The target was YejG, an uncharacterized protein from Escherichia coli O6:H1: MTSLQLSIVHRLPQNYRWSAGFAGSKVEPIPQNGPCGDNSLVALKLLSPDGDNAWSVMYKLSQALSDIEVPCSVLECEGEPCLFVNRQDEFAATCRLKNFGVAIAEPFSNYNPF

The starting binder was a nanobody (VHH) of 122 residues: EVQLVESGGGLVQPGRSLTLSCAASGFTVSDYLMGWYRQAPGKQRELVALIFENILRYADSVKGRFTISRDNAKNSIYLQMNSLRPEDTALYYCAKNKGRGISWNGGNDYYWGQGTQVTVSS

The two are predicted to dock like this:
Amino acid sequence: MTSLQLSIVHRLPQNYRWSAGFAGSKVEPIPQNGPCGDNSLVALKLLSPDGDNAWSVMYKLSQALSDIEVPCSVLECEGEPCLFVNRQDEFAATCRLKNFGVAIAEPFSNYNPF
Amino acid sequence: EVQLVESGGGLVQPGRSLTLSCAASGFTVSDYLMGWYRQAPGKQRELVALIFENILRYADSVKGRFTISRDNAKNSIYLQMNSLRPEDTALYYCAKNKGRGISWNGGNDYYWGQGTQVTVSS
Repeated sequence: MTSLQLSIVHRLPQNYRWSAGFAGSKVEPIPQNGPCGDNSLVALKLLSPDGDNAWSVMYKLSQALSDIEVPCSVLECEGEPCLFVNRQDEFAATCRLKNFGVAIAEPFSNYNPF
Repeated sequence: EVQLVESGGGLVQPGRSLTLSCAASGFTVSDYLMGWYRQAPGKQRELVALIFENILRYADSVKGRFTISRDNAKNSIYLQMNSLRPEDTALYYCAKNKGRGISWNGGNDYYWGQGTQVTVSS
């Protein structure tokens, strides 16, 4: 699938940071109790199971963010592409993707019977 | 084996044009993020232009003057440089991203060519 319409991304609960000396190419998870500073990264993952389609979609999403000068990276995370943005830019990135026709799925925090 | 061979550099007067070429072998250029970087004496290597699929990005200092392009049949990328200025003087490098990941703010891990010198001087 090459269309961005109807794509759904999931904000991962794990926060990340650039690995030392590898800004832009490698990330590492921030521990649950660790500080989230200015260099914290938010990871977005597709709910699609298709590997190569997922990469193509993520490249297009990263283009949409790059077009509005939001720094972003598409990196492999456990065999799947993830879109990383600075935590400070999460709102702008989310808004841009929604304007592009992408849905943002929130993690469940509690049971919702509806 | 990845090989990147730049050519087309030279000495030119301000306001003139040059076209740089990067012939690639050992991989298919359309599969990877490719780009041009430059390094002036005493300065850090800086981004000039990037290309991946239909996505192009330029440094602010070259927007409107430089154009990156790709010819898949020749497995090559190009940099058309118009309206050259003395501050464009630098060693220009072709870059091939090592993996599938792309960082649009820089920091990709690249294979580099040896560079081609561009000198813009009266």

The site combined a target helix, bearing D52, W55, Y59, S62, Q63 and S66, with the strand around V74 and the loop around G24. The binder's CDR2 loop met the helix through F52 and I55, while its CDR3 loop reached all three elements through R100, I102, S103 and W104. Numbering runs sequentially along each chain and follows no antibody scheme. All structures were predicted, and every binding outcome was computed from them rather than measured.

Each trial was compared with the baseline, the best design up to that point. In trial 1, introducing E to S at position 53 into the binder compromised its predicted affinity. Neither side chain held a steady contact. The binder gained contacts with target Y59, Q63 and S66, but its S103 and W104 lost hydrogen bonds to the backbones of target G24 and C72, suggesting an indirect cost in CDR3.

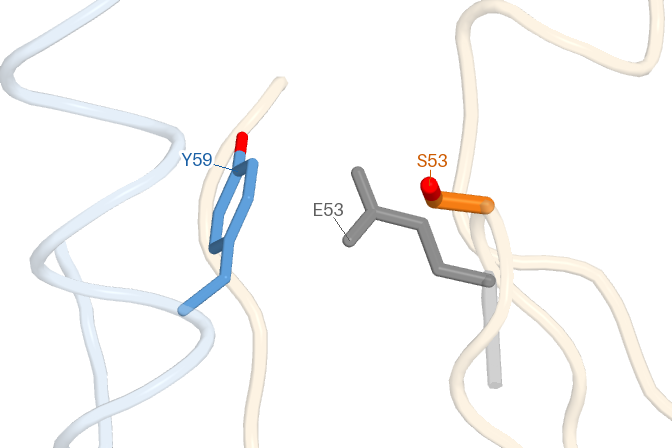
E to S at position 53 is shown near target Y59, with the old side chain gray, the new one orange and the target blue. The close-ups each come from a single predicted structure, whose polar contacts are dashed; the discussion ignores those that don't recur across predictions.

Trial 2 combined I to F at position 102, G to T at 107 and D to N at 109, and predicted binding deteriorated sharply. Binder I102 had rested on target Y59 and paired its backbone with V74, while the other two residues skirted the target loop. The variant could not be placed reliably, and no single mutation could be blamed.

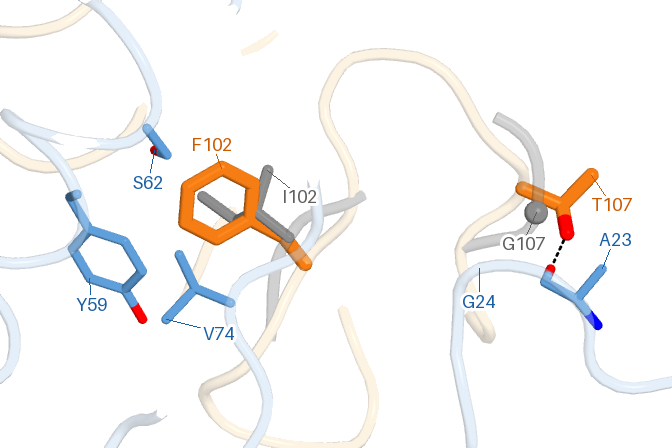
I to F at position 102 and G to T at 107 appear with target A23, G24, Y59, S62 and V74.

Trial 3 scored N to D at position 54, I to F at 102 and G to T at 107 against the target: a loss in predicted affinity. Binder D54 formed a new salt bridge with target K60, and F102 kept the backbone pairing while adding packing against target V74. Binder T107 still only grazed the loop, and S103 lost its hydrogen bond to target G24. Added contacts thus did not guarantee a better design.

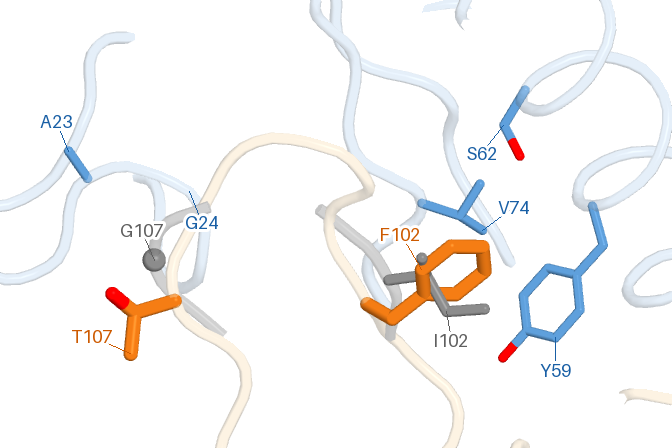
Target A23, G24, Y59, S62 and V74 accompany I to F at position 102 and G to T at 107.

With W to F at position 104, in trial 4, modelled engagement of the target waned severely. The tryptophan had lain against target S62 and S66, hydrogen-bonded to S62 and paired its backbone with C72. Phenylalanine is smaller and lacks the indole NH, which may explain why no dependable binding geometry emerged.

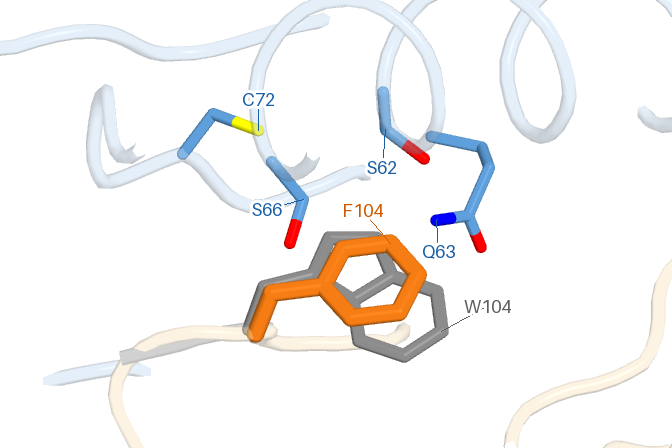
W to F at position 104 is drawn with target S62, Q63, S66 and C72.

Introduced in trial 5, G to V at position 99 left predicted affinity about the same. Valine brushed target S25 and L75, where glycine had made no lasting contact. Elsewhere, new packing on target Y59 and V74 may have offset lost packing on Q63 and lost hydrogen bonds to Y59 and G24. The starting design remained the baseline.

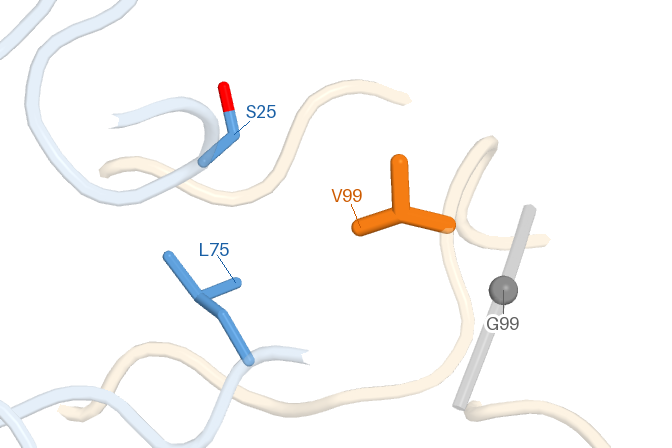
G to V at position 99 is shown beside target S25 and L75.

For the variant in trial 6, with N to D at position 54, G to V at 99 and N to G at 105, predicted binding improved. The new residues touched the target only lightly, and G105 gave up the asparagine's packing on target P71. However, neighbouring W104 now also lay against target Q63 and C72, and the backbone of binder G101 bonded to target Y59. Binder R100 lost its own bond to Y59 and its salt bridge with target D52. Glycine may have let the tryptophan settle, although the trial did not isolate that effect. All three mutations were carried forward.

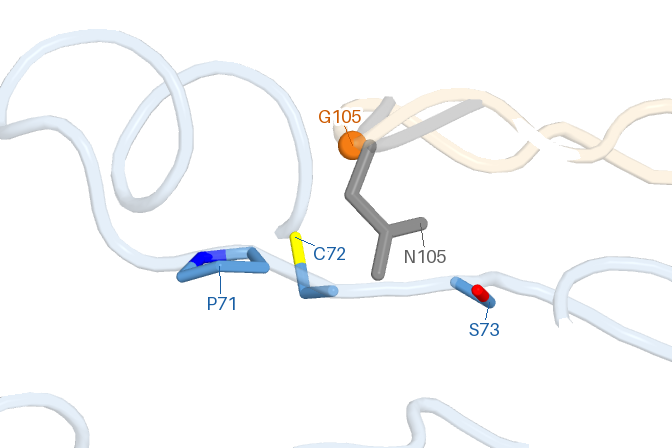
N to G at position 105 appears with target P71, C72 and S73.

Trial 7 scored E to F at position 53: essentially no change in predicted affinity. In the new baseline, E53 leaned on target Y59, whereas phenylalanine met target W55. Other CDR2 residues gained contacts along the helix, but binder G101 lost its bond to Y59. The exchange appeared even and was not kept.

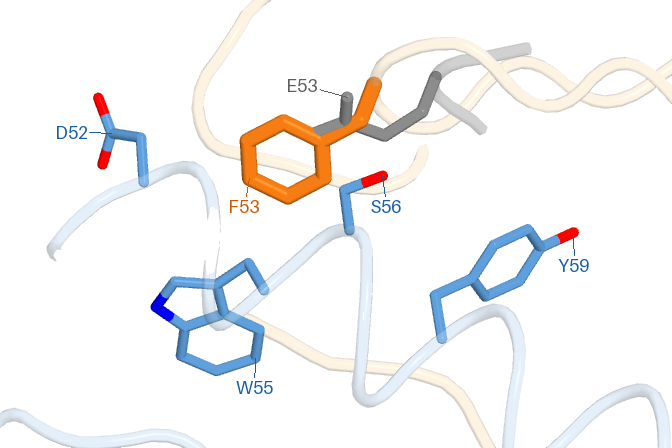
E to F at position 53 is drawn among target D52, W55, S56 and Y59.

When trial 8 joined E to F at position 53 with R to Y at 100 and N to Q at 108, modelled engagement fell steeply, leaving no reliable placement. Binder R100 had packed against target W55, and N108 had grazed target G24. Since F53 alone was tolerated, the cause probably lay in the other mutations or in the combination.

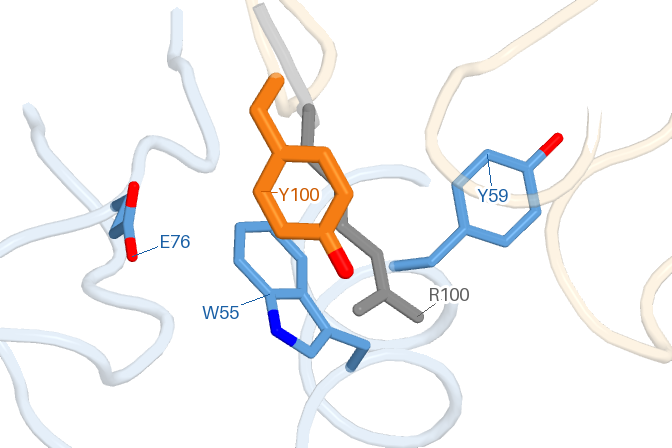
R to Y at position 100 is shown with target W55, Y59 and E76.

In trial 9, introducing D to N at position 109 roughly conserved predicted affinity. Both side chains only skimmed target F22 and S25. Binder R100 regained its salt bridge with target D52, and V99 settled against target S25, but binder E53 also came near D52, where like charges may have cancelled the benefit. The baseline stood.

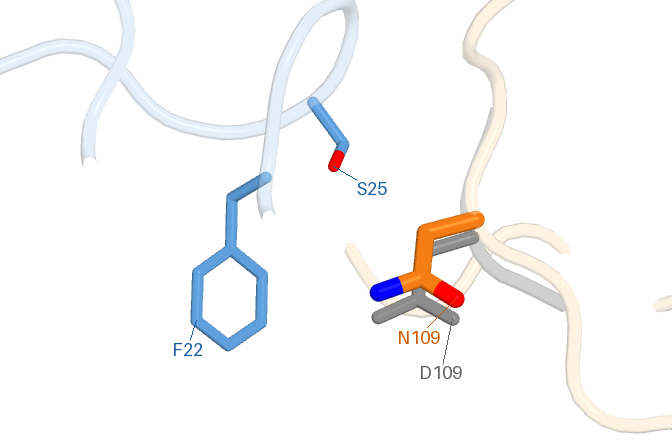
D to N at position 109 appears beside target F22 and S25.

For E to S at position 53, retried in trial 10, predicted binding improved, and the mutation was kept. Serine rested on target Y59 just as glutamate had, so the contacts did not explain the gain. The same mutation had been unfavorable in trial 1, so its value apparently depended on the changes at positions 54, 99 and 105.

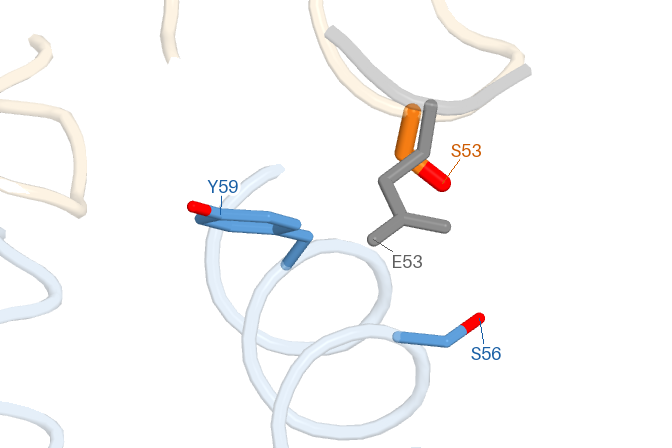
E to S at position 53 is drawn with target S56 and Y59.

Trial 11 scored W to E at position 104: a loss in predicted affinity. Glutamate kept the hydrogen bonds to target S62 and C72 and added one to S66, but no longer packed against Q63. Binder S53 also moved from target Y59 to S56. The loss was milder than with phenylalanine, albeit on a different baseline, suggesting that both hydrogen bonding and the broad indole ring mattered here.

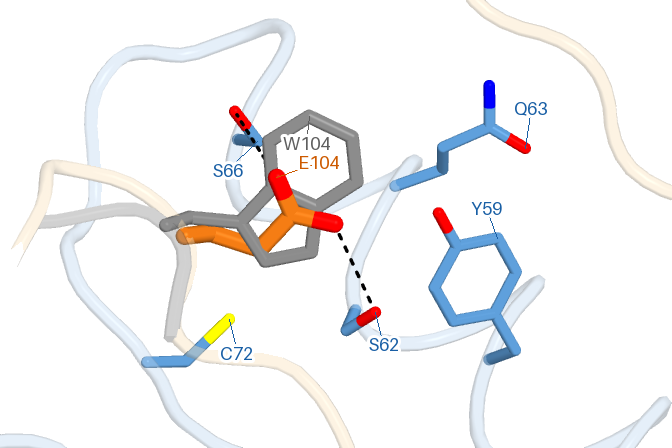
W to E at position 104 is shown among target Y59, S62, Q63, S66 and C72.

With S to N at position 103, W to F at 104 and N to E at 108, in trial 12, modelled engagement waned greatly. The binder shifted on the target. Its N103 lay against target S25 without the serine's bonds to G24 and S73, and its F104 met target Y59 in place of the tryptophan's site around S62. Binder E108 merely grazed target F22. The result echoed trial 4, although any of the three mutations could have contributed.

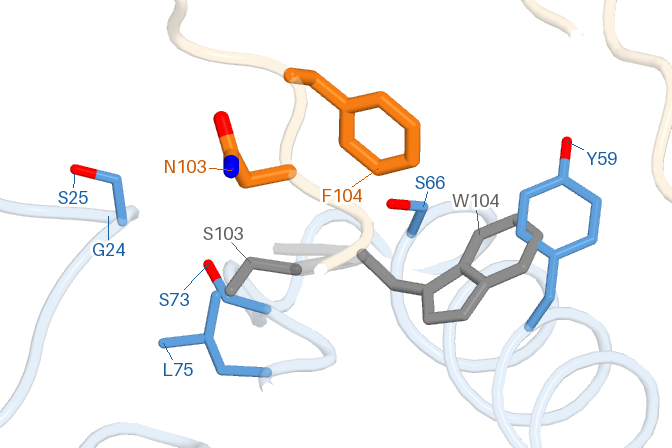
W to F at position 104 and S to N at 103 appear with target G24, S25, Y59, S66, S73 and L75, the old binder overlaid on the new pose.

Introduced alone in trial 13, G to D at position 107 compromised predicted affinity. Glycine had lightly touched target A23, G24 and S25, and aspartate gained a backbone hydrogen bond with A23, which did not account for the loss. Both variants with threonine here had also fared worse, so the loop may have needed glycine's small size or flexibility.

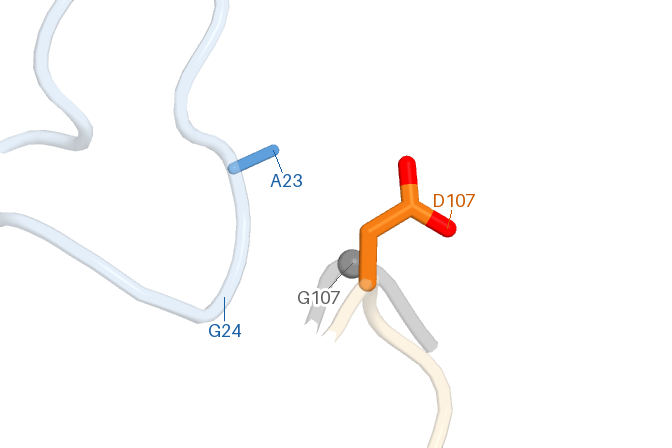
G to D at position 107 is drawn beside target A23 and G24.

For D to N at position 109, repeated in trial 14, predicted binding deteriorated sharply. Light contact with target S25 became a backbone hydrogen bond, and binder G107 and R57 gained bonds to target S25 and S66. However, binder S53 left target Y59, and S103 lost its bond to target G24. Those losses may have outweighed the gains. The mutation had been neutral in trial 9, on a baseline differing only at position 53.

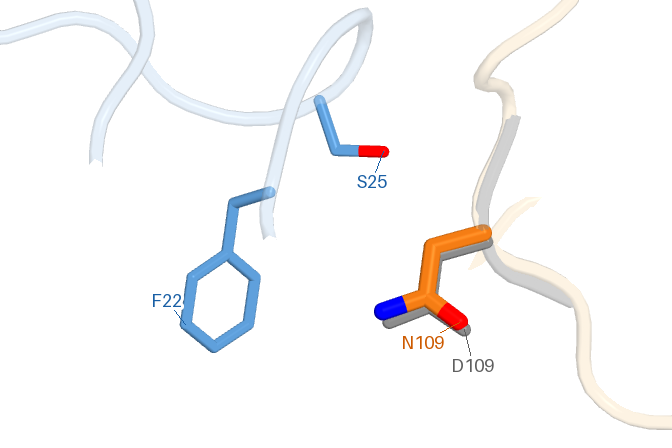
Target F22 and S25 are shown with D to N at position 109.

Trial 15 scored I to F at position 102, W to F at 104 and N to G at 108: a large loss in predicted affinity. Both phenylalanines packed broadly on the helix and kept their backbone pairing, but the hydrogen bond to target S62 vanished, and G108 made no steady contact. The binder shifted, taking its F52 and S53 off target Y59. Removal of the tryptophan was again a plausible cause, though not an isolated one.

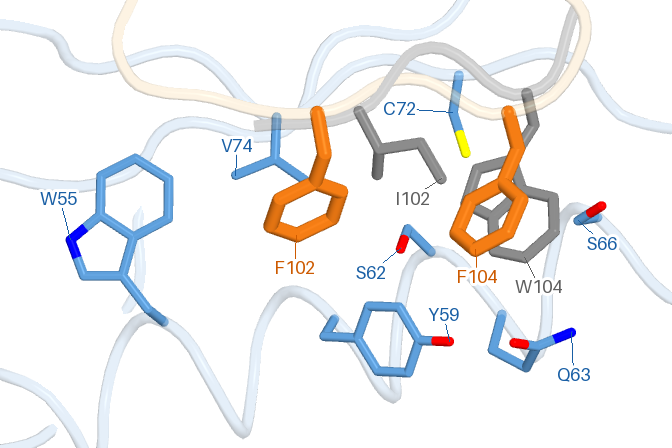
W to F at position 104 and I to F at 102 appear among target W55, Y59, S62, Q63, S66, C72 and V74.

With D to I at position 31, in trial 16, modelled engagement intensified, and the variant became the baseline. This CDR1 residue only brushed target Y59 before and after, so the contacts offered no explanation. A nonpolar side chain may simply have been easier than a carboxylate to accommodate near the aromatic ring.

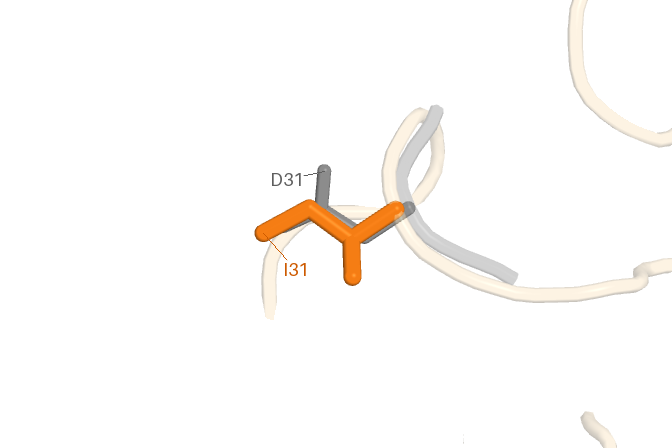
D to I at position 31 is shown with no target residue close enough to be drawn.

In trial 17, introducing S to I at position 103 left predicted affinity essentially intact. The serine's hydrogen bonds to target G24 and S73 gave way to packing against W18 and S25, and binder G107 and D109 gained contacts with the target loop. These apparently compensated for the lost bonds, but the mutation was not kept.

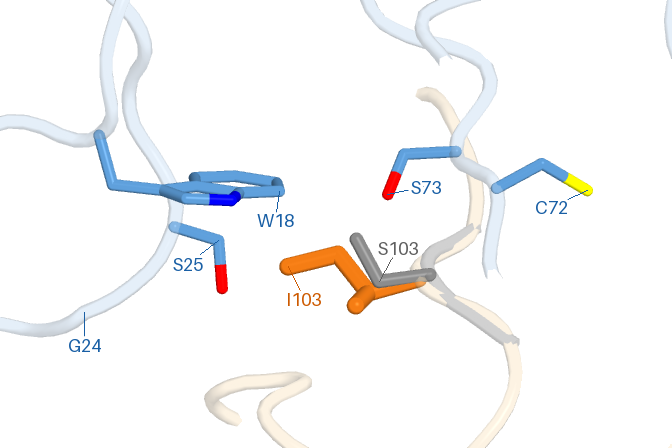
S to I at position 103 is drawn with target W18, G24, S25, C72 and S73.

For V to I at position 99, in trial 18, predicted binding persisted nearly unchanged. Isoleucine, like valine, only grazed target S25 and L75, so its extra carbon seemed to add little. Binder W104 gained a bond to the backbone of target S62, while I55 lost its packing on target Q63. Valine was retained.

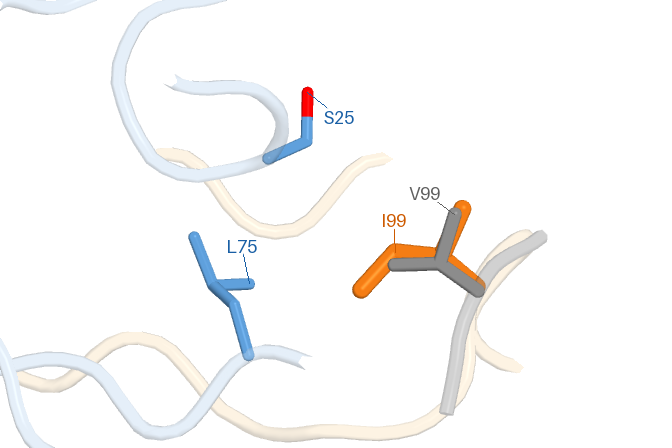
V to I at position 99 appears beside target S25 and L75.

The best design overall came from trial 16 and ranked far above the start, with a confidently predicted interface. It carried D to I at position 31, E to S at 53, N to D at 54, G to V at 99 and N to G at 105.

Its sequence was: EVQLVESGGGLVQPGRSLTLSCAASGFTVSIYLMGWYRQAPGKQRELVALIFSDILRYADSVKGRFTISRDNAKNSIYLQMNSLRPEDTALYYCAKNKVRGISWGGGNDYYWGQGTQVTVSS

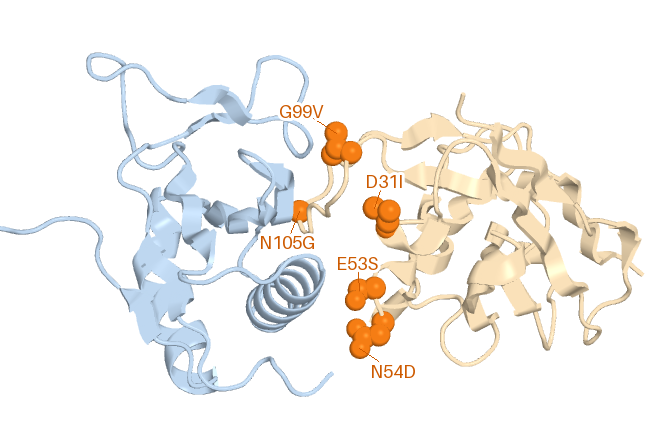
The whole final complex is shown with the target pale blue, the binder pale orange and the side chains that differ from the start as orange spheres.

The predictions favored a binder that surrounded target Y59 with F52, S53, I55 and I102, and paired the backbones of I102 and W104 with target V74 and C72. The clearest side-chain preference was for tryptophan at position 104, which combined broad packing with a hydrogen bond to target S62. Complementary charges completed the final interface, with binder D54, R57 and R100 forming salt bridges to target K60, D67 and D52, respectively.

Elsewhere in the binder, the predictions favored nonpolar isoleucine at position 31, glycine at 107, and a small serine at 53 once D54, V99 and G105 were present as a group. Position 103 accepted either hydrogen-bonding serine or nonpolar isoleucine, and position 99 accepted valine or isoleucine. The changes to avoid were replacing W104 or G107, replacing D109 with asparagine when S53 was present, and combinations that drew CDR2 away from target Y59.